The binder covered a largely helical face of parvalbumin, a small calcium-binding protein. On this face, a hydrophobic strip along the C-terminal helix lay between a cluster of acidic residues and a loop with exposed backbone.

Target sequence: MSLASILPAEAIGNAIRECQAPESFCHKKFFQLCGLTSKSPQDVKVIFSILDNDGSGFIEEEELKFFLQRFSPNARILTENETKKFLLAADEDNDGKIGAEGFSTNILLLEINFL

Starting design, a 94-residue minibinder: SKAERERRARKALVFARKHINEMRQGVTAIEKMEHPSEKIKVVVELLIKRAIRLRRLLQRMIKLHPNNQQFKRLLRQLIKILARLLRARKKMNQ

Backbone model:
């Protein structure tokens, strides 16, 4: 299953456009624009499995900087600051990795809290 | 080294404060919901797991830094949030 089967191409395009400039990426805004915050918990898990390219169950910091490229191959690499902020939000164990539960909580909580 | 331990302590404080604040906002919003969806029930389970993981981290930091009262204050805040989450889960399962 691919990201295009779950997220509309137009939504992905809009989300990428809004974060082209260095330091303009905000994971909360990106999730909202690409339609991820409106998806079921199961769809969010499937999206995580697609992003977890090696099936390790985790997205590591070095992989996370290429986050936008998973949605659009020609997208820029996240800055170190953007990557660390994203990791801080989703890393539940403070171990430098994002697990499926941390990813899901980060996304699903956005719909509830805000605002 | 001692400098490295202090750096790790500061990092842990930033991490814990951020997640405690987000969990507090989350449970506050959930408590106001009259008819929470099945999606909200999943969120509550995830927040409980996050709270338990964070409790373990704070307990370790208290042992390593017994004179740092910030970890103890954060743990007290987290315990209250966890109790609220457990109460919300119980109400949803009635």
């Amino acid at each position: 299953m691919s990201l295009a089967s779950i997220l509309p191409a137009e939504a992905i395009g809009n989300a990428i456009r809004e974060c082209q400039a260095p330091e303009s990426f905000c994971h909360k805004k990106f999730f909202q624009l690409c339609g991820l915050t409106s998806k079921s918990p199961q769809d969010v898990k499937v999206i995580f499995s697609i992003l977890d390219n090696d099936g390790s169950g985790f997205i590591e910091e070095e992989e996370l900087k290429f986050f936008l490229q998973r949605f659009s191959p020609n997208a820029r690499i996240l800055t170190e600051n953007e990557t660390k902020k994203f990791l801080l939000a989703a890393d539940e164990d403070n171990d430098g990795k994002i697990g499926a539960e941390g990813f899901s909580t980060n996304i699903l909580l956005l719909e509830i809290n805000f605002l | 080294s001692k400098a490295e331990r202090e750096r790790r302590a500061r990092k842990a404080l930033v991490f814990a404060r951020k997640h405690i604040n987000e969990m507090r906002q989350g449970v506050t919003a959930i408590e106001k919901m009259e008819h929470p969806s099945e999606k909200i029930k999943v969120v509550v389970e995830l927040l409980i797991k996050r709270a338990i993981r964070l409790r373990r981290l704070l307990q370790r930091m208290i042992k390593l830094h017994p004179n740092n009262q910030q970890f103890k204050r954060l743990l007290r805040q987290l315990i209250k949030i966890l109790a609220r989450l457990l109460r919300a889960r119980k109400k949803m399962n009635q």

The binder's first helix lay against target Leu88 and Ala89 and reached Ile112, while its second followed the C-terminal helix with basic residues at either end. Each variant was ranked against the working design, meaning the best so far. All structures and effects here were computed from models of the interface, and none was measured.

## Round 1: positions 15 and 46

Mutating binder Phe15 to Met and Leu46 to Phe was expected to reduce affinity. Phe15, in the first helix, had rested on target Leu88, Asp91, Glu92 and Asn94, and Leu46, in the second, on Glu101, Ser104 and Thr105. The variant could not be placed reliably, and neither mutation could be blamed alone.

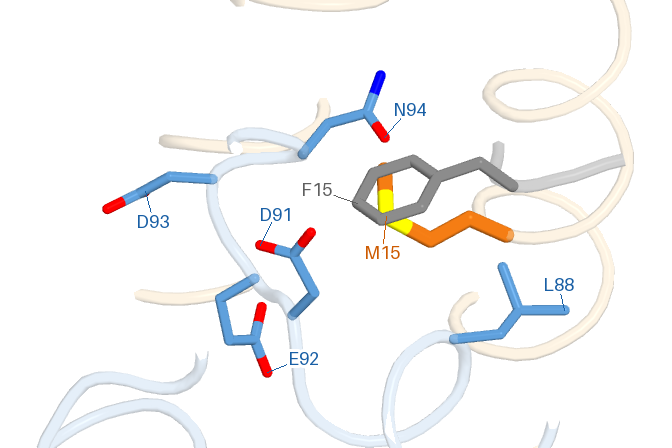
Phe15 to Met, with the old side chain gray, the new one orange, and target Leu88 and Asp91 through Asn94 blue. These views use one predicted model apiece and draw its polar contacts as dashes; the description keeps to bonds found in a majority of the models.

## Round 2: position 50

Arg50 to Thr, in the binder's second helix, had a negative predicted effect. The arginine had leaned on target Thr105 and formed a salt bridge with Glu92. A short, neutral threonine presumably could not replace that reach and charge, though its model was too uncertain to tell.

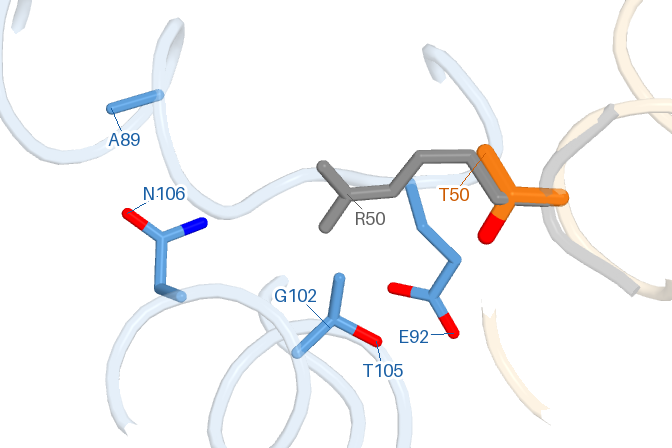
Arg50 to Thr near target Glu92, Gly102 and Thr105.

## Round 3: position 39

Changing binder Lys39 to Asp was expected to hurt. From the start of the second helix, the lysine had hydrogen-bonded to the backbone of target Thr37 and Lys39, touched Pro41 and Leu108, and paired with Glu111. No dependable complex emerged, but a carboxylate would probably repel that glutamate.

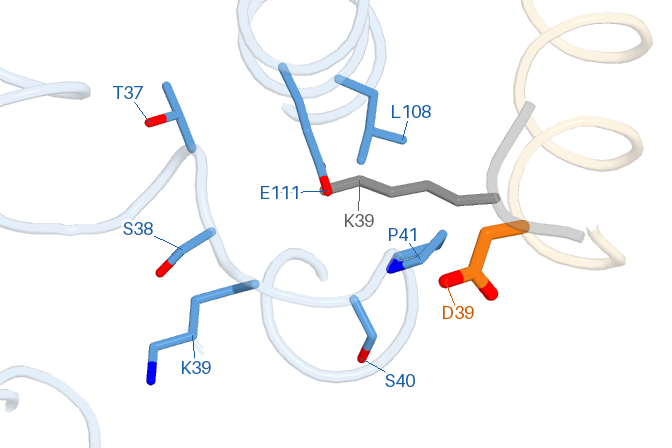
Binder Lys39 to Asp beside target Thr37, Lys39, Pro41 and Glu111.

## Round 4: positions 25 and 50

Together, Gln25 to Val and Arg50 to Tyr had a strongly negative predicted effect. Binder Gln25, in the first helix, had only grazed target Asn113. Losing the charge facing Glu92 seemed the likelier cause, given round 2, but there was no trustworthy pose to check.

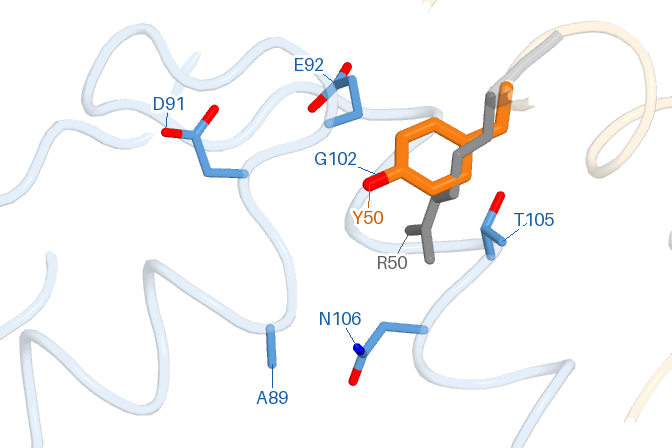
Arg50 to Tyr among target Glu92, Thr105 and Asn106.

## Round 5: positions 43 and 49

Val43 to Leu with Lys49 to Arg, both in the binder's second helix, was expected to enhance affinity greatly. Leu43 kept valine's contacts with target Leu108 and Ile112 and added Leu109, while Arg49 preserved the salt bridge to Glu101. Binder Arg50 also gained a hydrogen bond to the backbone of target Gly102. Fuller coverage of the hydrophobic strip was a plausible explanation, although neither mutation was tested alone. Both entered the working design.

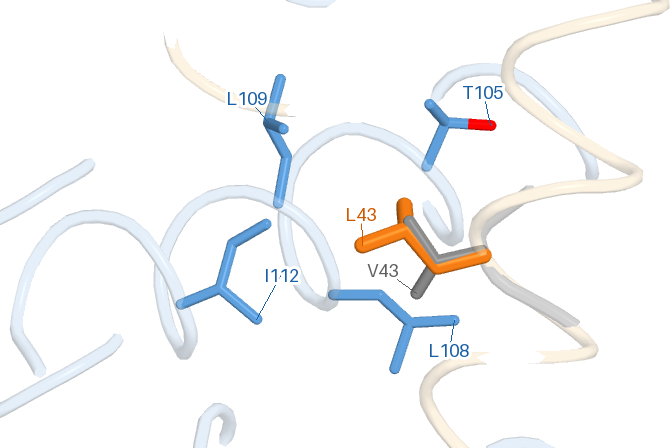
Val43 to Leu against target Leu108, Leu109 and Ile112.

## Round 6: position 47

For Leu47 to Tyr, the predicted effect was sharply negative. This second-helix leucine had touched target Leu109, whereas tyrosine met Thr105. Binder Lys39 lost its salt bridge to target Glu111, and binder Arg50 its bond to Gly102, despite some new packing elsewhere. The bulky ring may have shifted the helix.

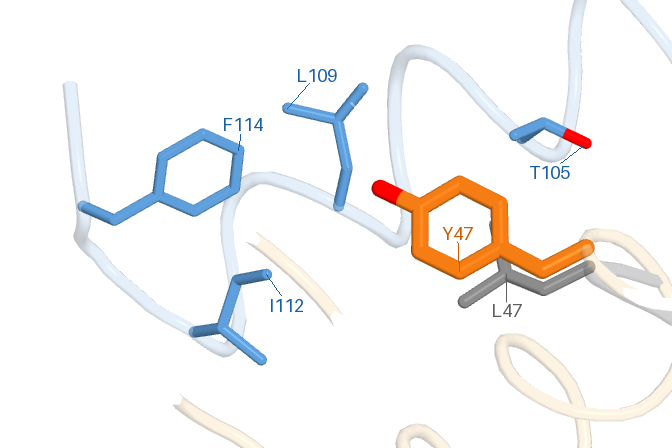
Leu47 to Tyr with target Thr105, Leu109, Ile112 and Phe114.

## Round 7: positions 22 and 49

Combining Glu22 to Lys with Arg49 to Met was expected to hurt badly. Binder Glu22, in the first helix, had sat just within reach of target Lys28 and Leu109, and Arg49 had paired with Glu101. The variant's placement was uncertain, but repulsion from Lys28 and the missing salt bridge could each have contributed.

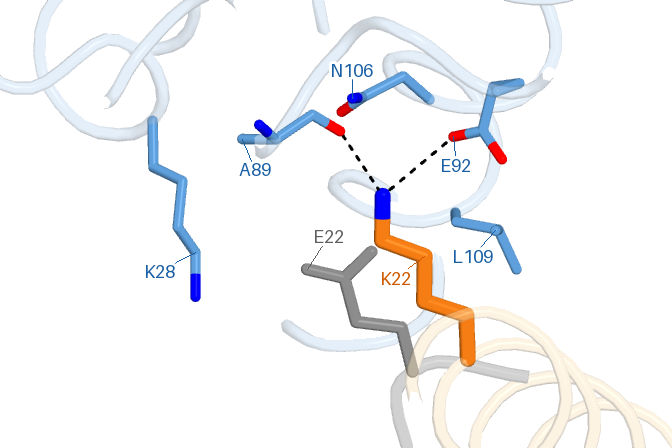
Glu22 to Lys near target Lys28, Asn106 and Leu109.

## Round 8: position 39

Binder Lys39 to Arg left predicted affinity essentially unchanged and was not kept. Arginine retained the backbone bonds to target Thr37 and Lys39 and the salt bridge to Glu111, while giving up contact with Leu108. Either long, positive side chain apparently suited the site.

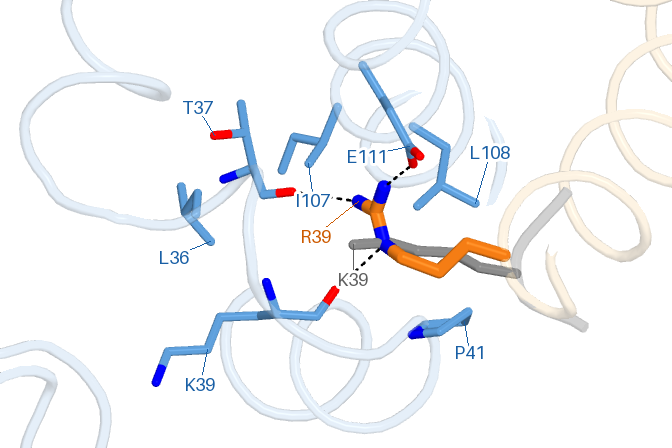
Binder Lys39 to Arg beside target Thr37, Lys39, Pro41 and Glu111.

## Round 9: positions 49 and 50

The predicted effect of Arg49 to Val plus Arg50 to Lys was negative. Valine scarcely reached target Glu101, ending that salt bridge. Lysine still touched Glu92 but lost the ion pair, the Thr105 contact and the bond to Gly102, suggesting that charge alone did not reproduce arginine's geometry.

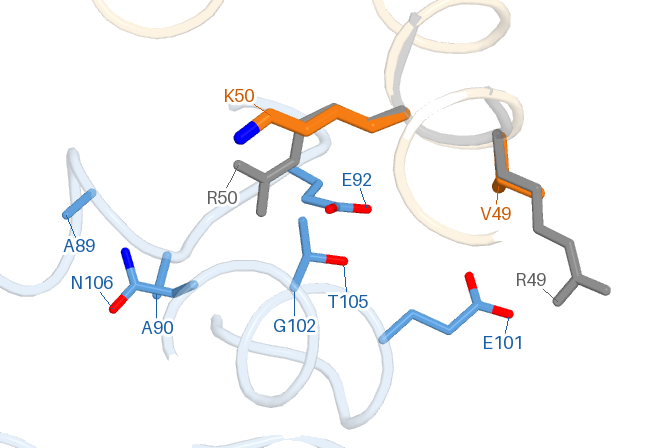
Arg49 to Val and Arg50 to Lys facing target Glu92, Glu101 and Thr105.

## Round 10: position 39

Mutating binder Lys39 to Leu was expected to reduce affinity substantially. Leucine still lay against target Pro41 and Leu108, but could neither bond to the loop backbone nor pair with Glu111. The position's value therefore seemed to lie in its polar tip.

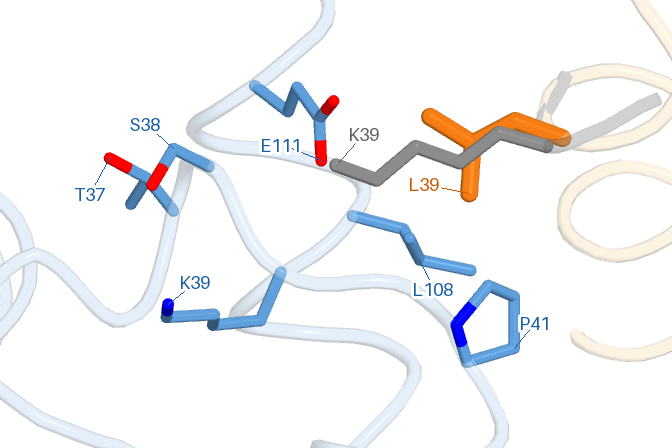
Binder Lys39 to Leu near target Pro41, Leu108 and Glu111.

## Round 11: positions 39 and 40

A large negative effect was predicted for binder Lys39 to Gln with Ile40 to Val. Glutamine kept only the contact with target Pro41, while residue 40 skimmed Ile112 both before and after. The lost backbone bonds and salt bridge were the likelier cause, although valine's share was not separated.

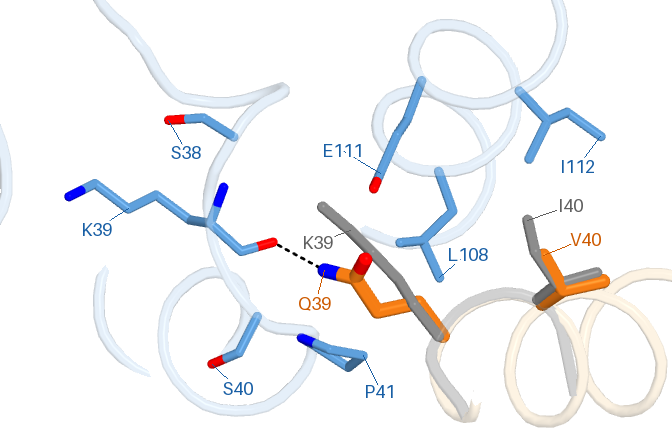
Binder Lys39 to Gln and Ile40 to Val with target Pro41, Glu111 and Ile112.

## Round 12: positions 26 and 46

Gly26 to Asp alongside Leu46 to Phe was expected to hurt considerably. Binder Gly26, in the first helix, had made marginal contact with target Leu109, Ile112 and Asn113. Aspartate may have put a charge against hydrophobic surface, or phenylalanine may have crowded target Ser104 and Thr105. Without a reliable pose, both remained guesses.

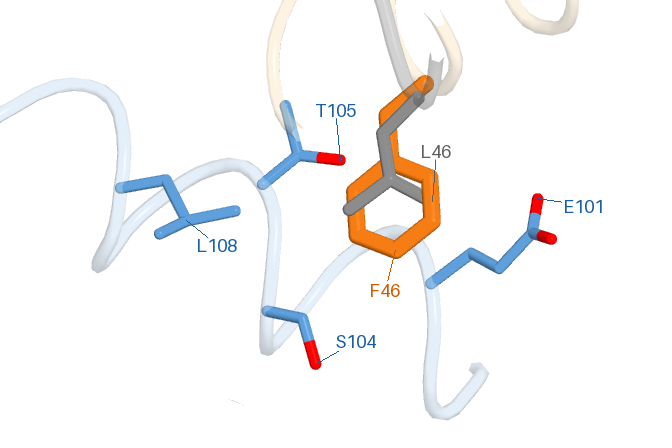
Leu46 to Phe against target Glu101, Ser104, Thr105 and Leu108.

## Round 13: positions 22 and 50

With Glu22 to Arg and Arg50 to Asn, the predicted effect was strongly negative. Binder Arg22 gained a backbone bond to target Ala89 and closer contact with Leu109, and Asn50 hydrogen-bonded to Glu92 and Thr105. These gains perhaps failed to repay the loss of Arg50's salt bridge to Glu92 and bond to Gly102.

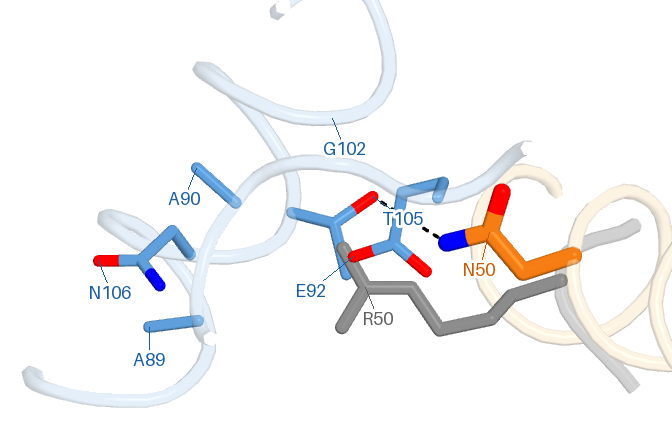
Arg50 to Asn among target Glu92, Gly102 and Thr105.

## Round 14: positions 15 and 18

Phe15 to Asn with Lys18 to Phe, both in the binder's first helix, was predicted to be neutral, so the working design stood. Asn15 kept target Leu88 and bonded to the Asp91 backbone but lost the ring's contacts with Glu92 through Asn94. Phe18 covered target Leu88 and Ala89, as lysine had. A loss and a gain may have cancelled.

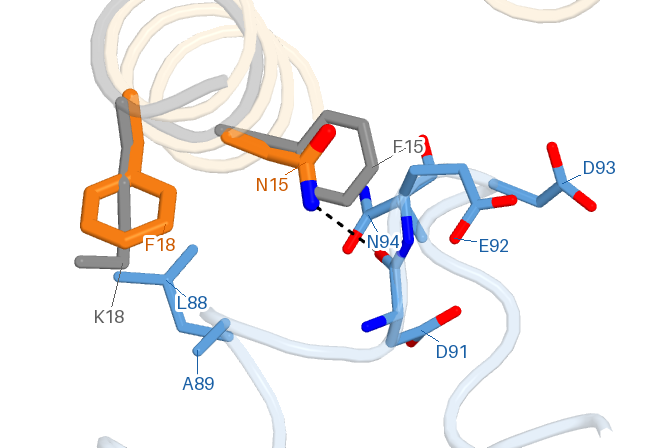
Phe15 to Asn and Lys18 to Phe over target Leu88, Ala89 and Asp91.

## Round 15: positions 15 and 53

Pairing Phe15 to Ile with Arg53 to Pro was expected to reduce affinity severely. Binder Arg53 had formed salt bridges with target Glu92, Asp93 and Glu101. Proline would remove these and probably distort the second helix, while isoleucine would offer less surface to the target loop around Asp91. The model was too uncertain to confirm either.

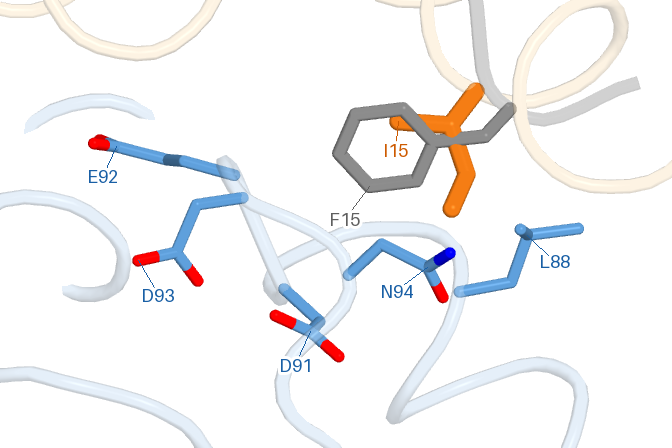
Phe15 to Ile beside target Leu88 and Asp91 through Asn94.

## Round 16: positions 18 and 39

Binder Lys18 to Phe with Lys39 to Arg was expected to help, and both were carried forward. Phe18 kept the contacts with target Leu88 and Ala89, and Arg39 held the loop backbone and Glu111. Since Arg39 alone had been neutral, the gain pointed to Phe18, at least in this pairing. The contacts did not explain it, though a ring might suit that nonpolar patch better than a charged chain.

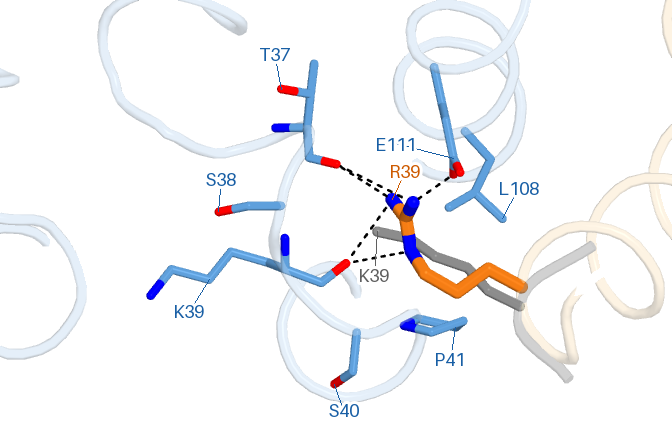
Binder Lys39 to Arg with target Thr37 through Pro41, Leu108 and Glu111.

## Round 17: positions 19 and 43

His19 to Tyr with Leu43 to Val gave a large negative predicted effect. Binder His19, in the first helix, had bonded to the backbone of target Leu88 and touched Ala89, an arrangement the longer tyrosine might not fit. Valine had earlier fallen short of target Leu109. No credible pose was available to weigh the two.

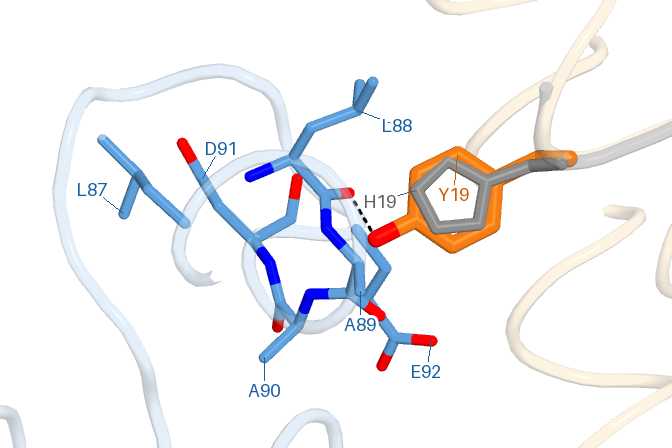
His19 to Tyr near target Leu88, Ala89 and Glu92.

## Round 18: position 26

Gly26 to Leu was expected to enhance affinity greatly and joined the working design. Where glycine had hardly met target Leu109 and Ile112, leucine settled against both, probably filling a hydrophobic gap and perhaps steadying the first helix. Binder Ser37 gained a hydrogen bond to target Glu111, and Arg39 added bonds to the backbone of Ile107 and Leu108. In exchange, binder Ala29 and Leu43 lost contact with Ile112, and Leu46 with Thr105.

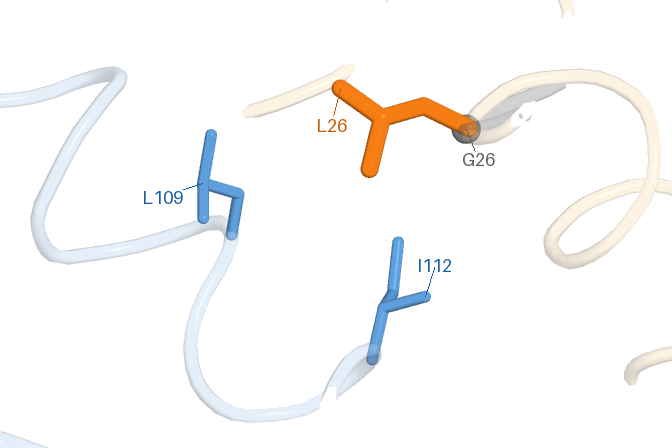
Gly26 to Leu against target Leu109 and Ile112.

## The best design and what the predictions favored

Highest-ranked sequence: SKAERERRARKALVFARFHINEMRQLVTAIEKMEHPSERIKVLVELLIRRAIRLRRLLQRMIKLHPNNQQFKRLLRQLIKILARLLRARKKMNQ

This design carried Lys18 to Phe, Gly26 to Leu, Lys39 to Arg, Val43 to Leu and Lys49 to Arg. It was predicted to bind far better than the start, with a confidently modelled interface.

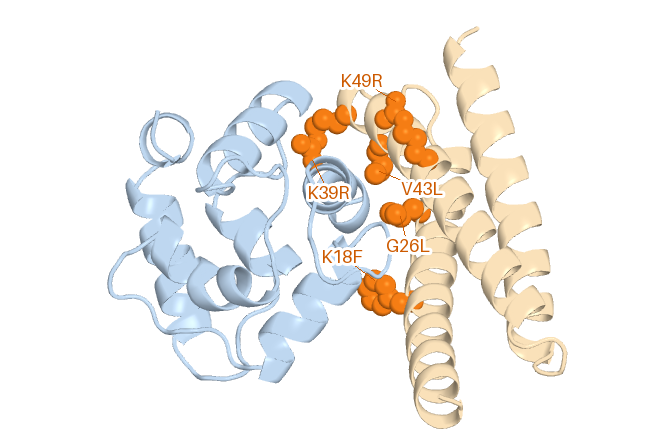
The final complex, with the target pale blue, the binder pale orange and side chains differing from the start as orange spheres.

The predictions favored aliphatic side chains over target Leu108, Leu109 and Ile112, most clearly leucine at binder position 26, with leucines also at 43 and 47. Around target Leu88 and Ala89, the preferred combination was binder Phe15, Phe18 and His19, although that evidence came from paired mutations.

Flanking the hydrophobic strip, they favored long, positive side chains: lysine or arginine at binder position 39 for the target's loop backbone and Glu111, and arginines at 49, 50 and 53 near target Glu92, Asp93 and Glu101. Arg50 touched only Thr105 in the final model, so its value may extend beyond charge.

The predictions argued against acidic or neutral residues at binder position 39, replacing Arg50, and tyrosine at 47. Lysine or arginine at 22, aspartate at 26, phenylalanine at 46, nonpolar residues at 49 and proline at 53 also looked best avoided, though each was tried only alongside another mutation.